The target is a chorismate mutase from Oxalobacteraceae: MSRLTMQTVASLPQDFPRADLVREVLSNYEMCSELVAQIVAEVRKEQLRSPLISTPEIVEMRLDLARRFGWGCFPGELEWIFRNVVRELGCDMPSSLVP

The starting design is a 76-residue minibinder: PPSPAEAIRRARGKYDEFLRELAARKGELSREEIDRMLAEVHAEISAELRAGGVSEAEIRKIDFQFVINVLKVLSQ

The site is mostly helical. The target's Met31, Leu35, Ile39, Leu65 and Phe69 offer nonpolar surface, a loop from Gly70 to Phe74 presents Trp71, and its charged residues include Glu34, Glu42, Asp64, Arg68 and Glu77. All structures and effects on binding here are computed, and none has been tested by experiment.

Trial 1 makes the swaps Arg31Leu/Leu38Ala/Ile68Arg across the binder's second and third helices. The starting design has no reliable placement on the target, so the old contacts are unknown. The calculation favors the trio, which becomes the working design. Binder Leu31 rests on target Leu65 and Arg68, and binder Ala38 on target Phe69 and Trp71. The binder's own Arg68 forms a salt bridge with target Glu34, lies against Leu35 and hydrogen-bonds to Gln38. Both nonpolar fit and charge pairing may contribute, but no swap can be credited alone.

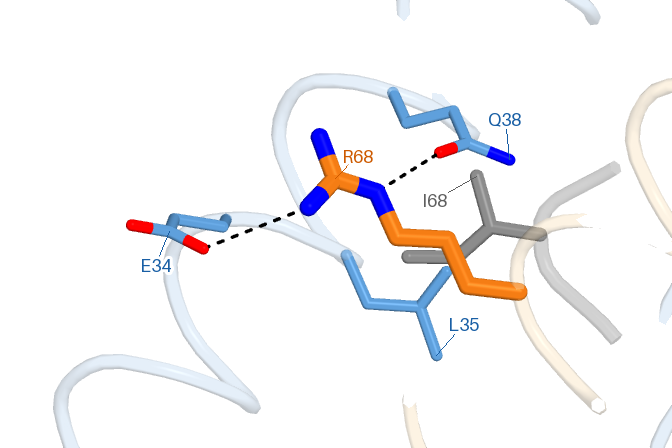
Ile68Arg near target Glu34, Leu35 and Gln38, with the old side chain gray, the new one orange and target residues blue. Each close-up shows one of several predicted models, with close polar atoms joined by dashes; the text goes by what most predictions agree on, which may be fewer bonds.

Trial 2 is Asp35Glu in the second helix, where the aspartate only grazes target Arg68 and Phe69. The swap is predicted to boost binding and is kept. Glutamate packs against both residues and forms a salt bridge with the arginine, probably because its extra methylene gives the same charge enough reach.

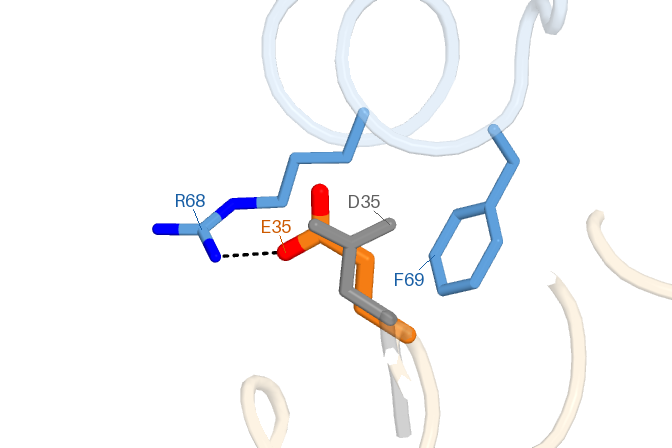
Asp35Glu beside target Arg68 and Phe69.

Trial 3, Val67Thr, replaces a third-helix valine lying against target Phe69 and Trp71. It is favored and carried forward. Threonine still touches Phe69 and hydrogen-bonds to the backbone of both residues. Being close to valine in shape, it likely satisfies these polar groups without disturbing the fit.

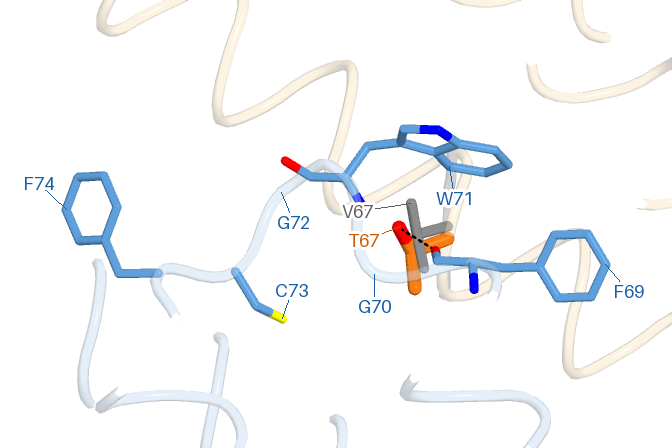
Val67Thr beside the target stretch from Phe69 to Phe74.

Trial 4 tries Leu31Glu/Glu35Lys. Both old residues contact target Arg68 and Phe69, and the leucine also reaches Leu65. The calculation strongly disfavors the pair. Binder Glu31 bridges to target Arg68 but gives up the other two contacts and sits near target Asp64, while binder Lys35 keeps only Phe69. Charge repulsion and lost nonpolar contact plausibly outweigh the replacement salt bridge.

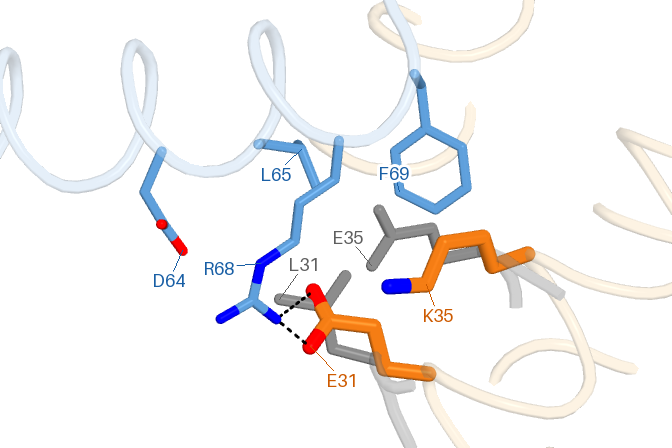
Leu31Glu/Glu35Lys with target Asp64, Leu65, Arg68 and Phe69.

Trial 5 combines Met37Leu/Phe64Arg/Arg68Ile. The methionine has no lasting target contact, the phenylalanine nestles among target Met31, Cys32, Leu35, Gly72 and Cys73, and the arginine holds target Glu34 and Gln38. Predicted binding diminishes sharply. Binder Leu37 stays out of the interface, and Arg64 finds hydrogen bonds to target Asn28 and Gly72 but covers less of the phenylalanine's patch. Binder Ile68 cannot form the salt bridge. Either loss could be responsible.

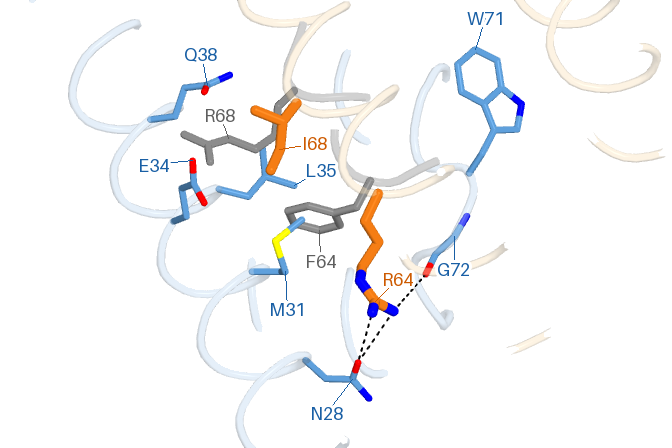
Phe64Arg/Arg68Ile with target Asn28, Met31, Glu34, Gln38 and Gly72.

Trial 6 makes Arg60Tyr/Arg68Asn/Val70Ala in the third helix. Binder Arg60 pairs with target Glu77 and contacts Asn28, Gly72 and Phe74; the other arginine pairs with target Glu34, and the valine touches target Phe69. The set is heavily disfavored, and the binder can no longer be placed reliably. Removing these charge pairs is a plausible cause, though there are no new contacts to examine.

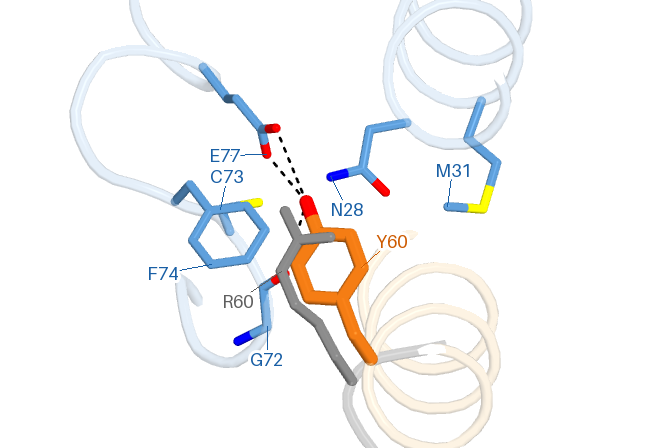
Arg60Tyr with target Asn28, Gly72, Phe74 and Glu77.

Trial 7 is Phe64Leu/Arg68Gln/Leu71Ala. It changes the ring on target Met31, the partner of target Glu34, and a leucine lying on target Leu65 and Ala66. The combination is predicted to diminish binding greatly. Binder Leu64 loses target Cys32 and Gly72, the glutamine loses the salt bridge, and binder Ala71 no longer reaches target Ala66. A new bridge from binder Lys72 to target Glu42 apparently cannot compensate.

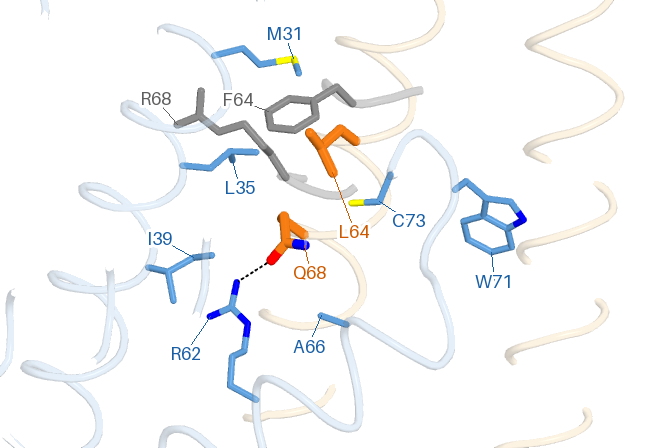
Phe64Leu/Arg68Gln with target Met31, Leu35, Arg62 and Cys73.

Trial 8 tries Phe64His/Leu74Arg/Ser75Lys. The phenylalanine occupies the patch around target Met31. Near the binder's end, Leu74 packs against target Leu65 and Phe69, and the serine against target Glu42, with backbone hydrogen bonds to target Arg62 and Arg49 respectively. The calculation strongly disfavors the set and yields no dependable complex. Putting a charge on the leucine's nonpolar patch may be costly, but the swaps are not separated.

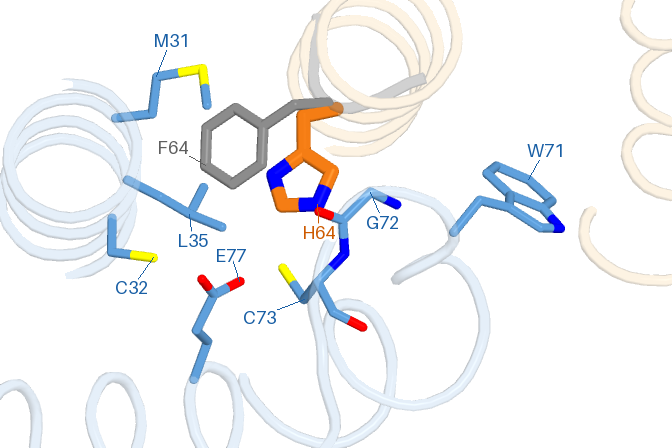
Phe64His laid onto the working design's pose, near target Met31, Cys32, Leu35 and Cys73.

Trial 9, Leu74Lys/Ser75Thr, changes the same leucine on target Leu65 and Phe69 and the serine on target Glu42. Predicted binding falls steeply. The lysine makes no persistent contact, the threonine merely brushes target Leu65, and binder Leu31 loses that residue. This suggests that keeping target Leu65 covered matters.

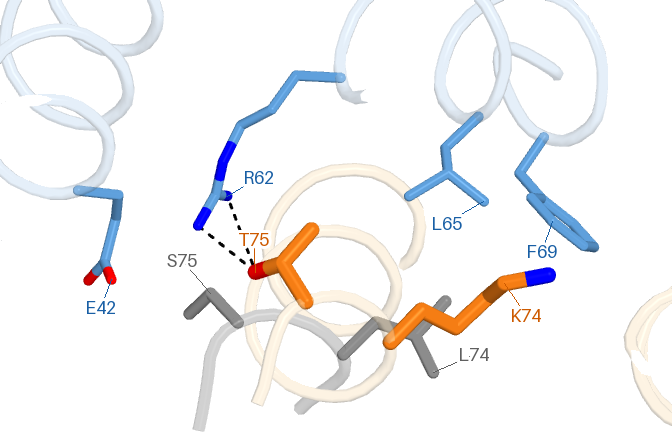
Leu74Lys/Ser75Thr with target Glu42, Arg62, Leu65 and Phe69.

Trial 10 pairs Ala39Asn/Phe64His. The second-helix alanine scarcely reaches target Trp71, while the phenylalanine spans the patch from target Met31 to the loop. The pair is favored and joins the working design. Binder Asn39 hydrogen-bonds to target Trp71, and the histidine retains only target Met31 and Leu35. The new bond may outweigh the reduced packing, although neither swap is tested alone. Histidine is evidently tolerated here, which points suspicion in trial 8 toward the other swaps.

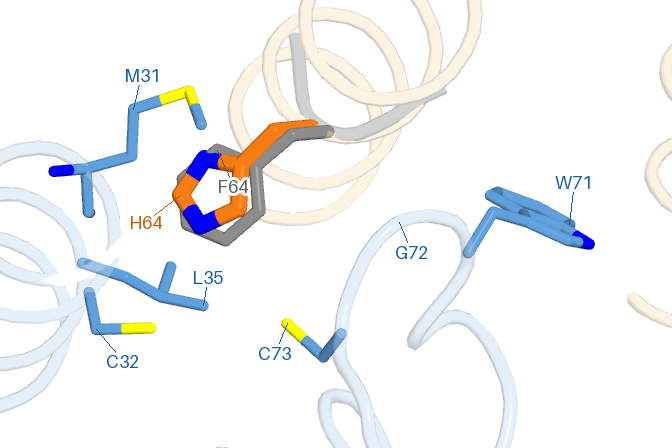
Phe64His with target Met31, Cys32, Leu35, Gly72 and Cys73.

Trial 11 is Asp63Pro, at a third-helix position touching target Trp71. It is strongly disfavored. Proline keeps that contact, but binder Leu71, two turns away, loses the packing it now has on target Ile39 and Phe69. Proline lacks the amide hydrogen a helix needs, so it probably distorts this one.

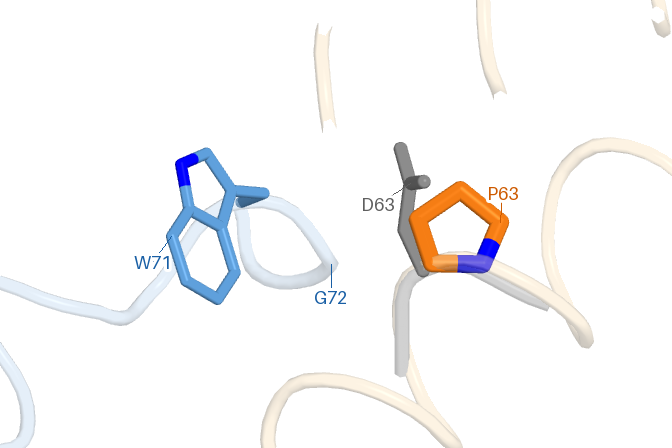
Asp63Pro beside target Trp71 and Gly72.

Trial 12 makes Leu31Tyr/Leu71Ile. The first leucine touches target Leu65, Arg68 and Phe69, and the second target Ile39, Leu65, Ala66 and Phe69. The pair is predicted to diminish binding. Tyrosine keeps only Leu65, and isoleucine only Leu65 and Ala66. Shape seems to count alongside hydrophobicity, since neither the bulky ring nor the beta-branched chain reproduces leucine's fit.

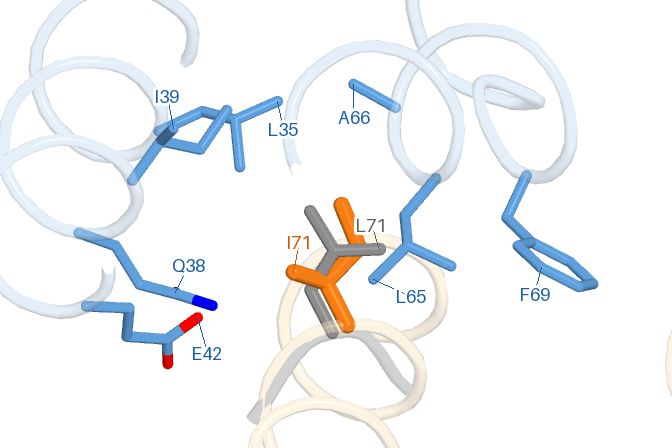
Leu71Ile among target Ile39, Leu65, Ala66 and Phe69.

Trial 13, Leu31Glu/Leu74Tyr, replaces two leucines that share target Leu65 and Phe69. The calculation disfavors it by a wide margin. Glutamate makes only a salt bridge to target Arg68, tyrosine touches only target Leu65, and binder Leu71 also slips off target Phe69. Uncovering that ring is a likely cost.

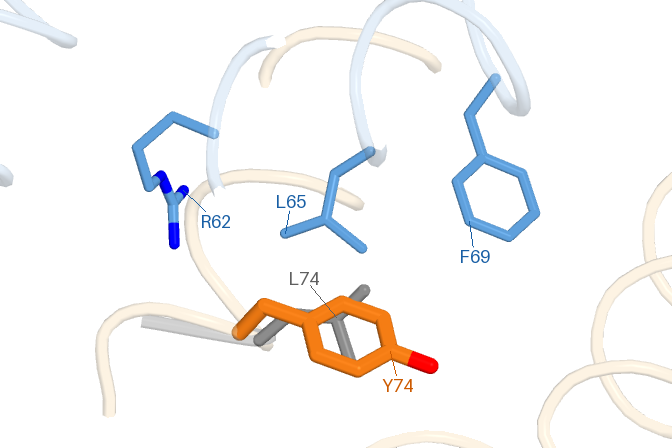
Leu74Tyr with target Arg62, Leu65 and Phe69.

Trial 14 is Glu35Ile, at the glutamate that lies on target Phe69 and pairs with target Arg68. The swap is disfavored. Isoleucine touches both but cannot pair charges, and binder Leu31 and Leu71 lose some packing. Binder Glu32 takes up a bridge to the arginine, apparently an inadequate substitute for one from position 35.

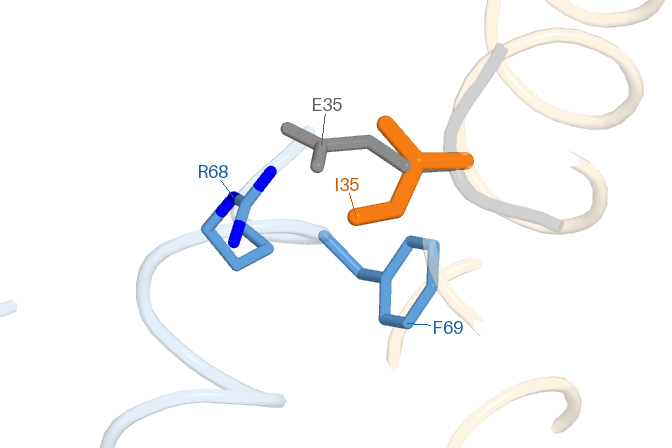
Glu35Ile beside target Arg68 and Phe69.

Trial 15 combines Leu31Arg/Ile45Val/Thr67Val. The leucine sits on target Leu65, Arg68 and Phe69, the isoleucine has no consistent target contact, and the threonine bonds to the target backbone. Predicted binding diminishes greatly, with no trustworthy placement. Two swaps restore starting residues, so lost packing and hydrogen bonds are reasonable suspects, though an effect of binder Val45 cannot be excluded.

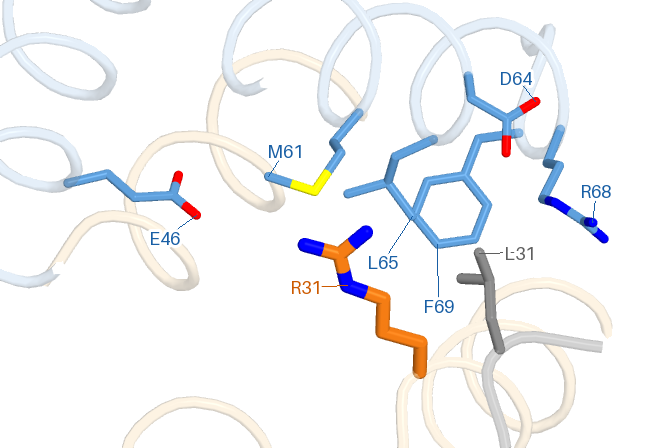
Leu31Arg with target Asp64, Leu65, Arg68 and Phe69.

Trial 16 tries His64Tyr/Gln76Arg. The histidine rests on target Met31 and Leu35, and the terminal glutamine skims target Arg49. The calculation disfavors the pair. The new arginine is equally peripheral, while tyrosine adds backbone hydrogen bonds with target Met31 and Cys32 and packing on Gly72 and Cys73. These local gains do not explain the result, but binder Leu71 losing target Ile39 and Phe69 may.

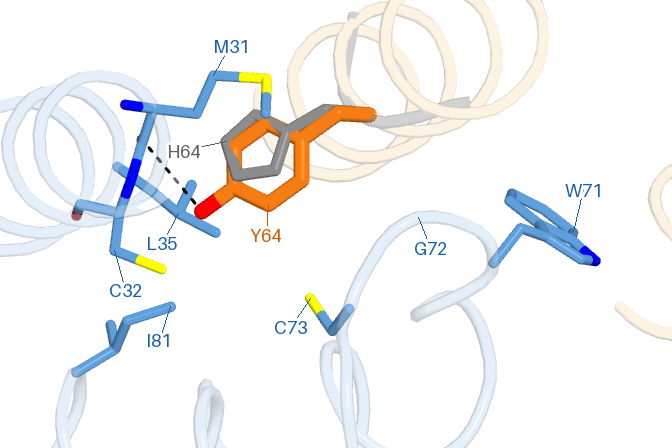
His64Tyr with target Met31, Cys32, Leu35, Gly72 and Cys73.

The best design is the working design from trial 10, strongly favored by the calculation over the start and confidently placed on the target. It carries Arg31Leu/Asp35Glu/Leu38Ala/Ala39Asn/Phe64His/Val67Thr/Ile68Arg.

Its sequence is: PPSPAEAIRRARGKYDEFLRELAARKGELSLEEIERMANEVHAEISAELRAGGVSEAEIRKIDHQFTRNVLKVLSQ

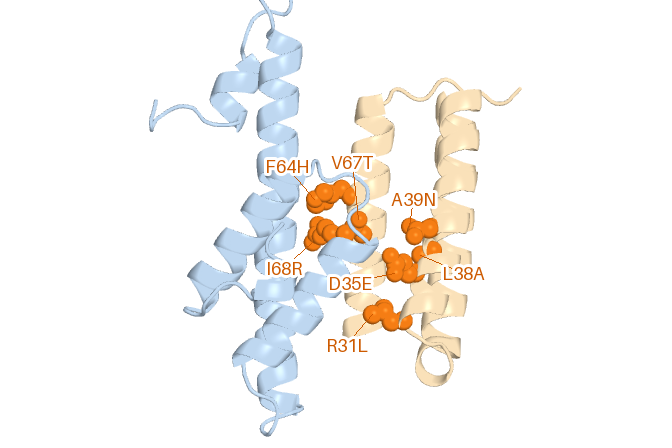
The whole final complex, with the target pale blue, the binder pale orange and side chains that differ from the start as orange spheres.

The predictions favor a binder that covers target Leu65 and Phe69 with leucines at positions 31, 71 and 74, and meets target Phe69 and Trp71 with compact nonpolar residues at 38 and 70. The clearest evidence, from single swaps, supports binder Glu35 reaching target Arg68 and binder Thr67 bonding to the target backbone. Combined swaps support arginines at binder 60 and 68 facing target Glu77 and Glu34, asparagine at 39 together with histidine at 64, and retaining the small serine at 75.

The predictions disfavor proline at binder 63 and isoleucine at 35. With less certainty about the individual swaps, they also argue against charges or tyrosine at binder 31 and 74, smaller or beta-branched residues at 71, and arginine, leucine or tyrosine at 64. A new polar contact is seldom predicted to help when it comes with lost leucine packing on target Leu65 or Phe69.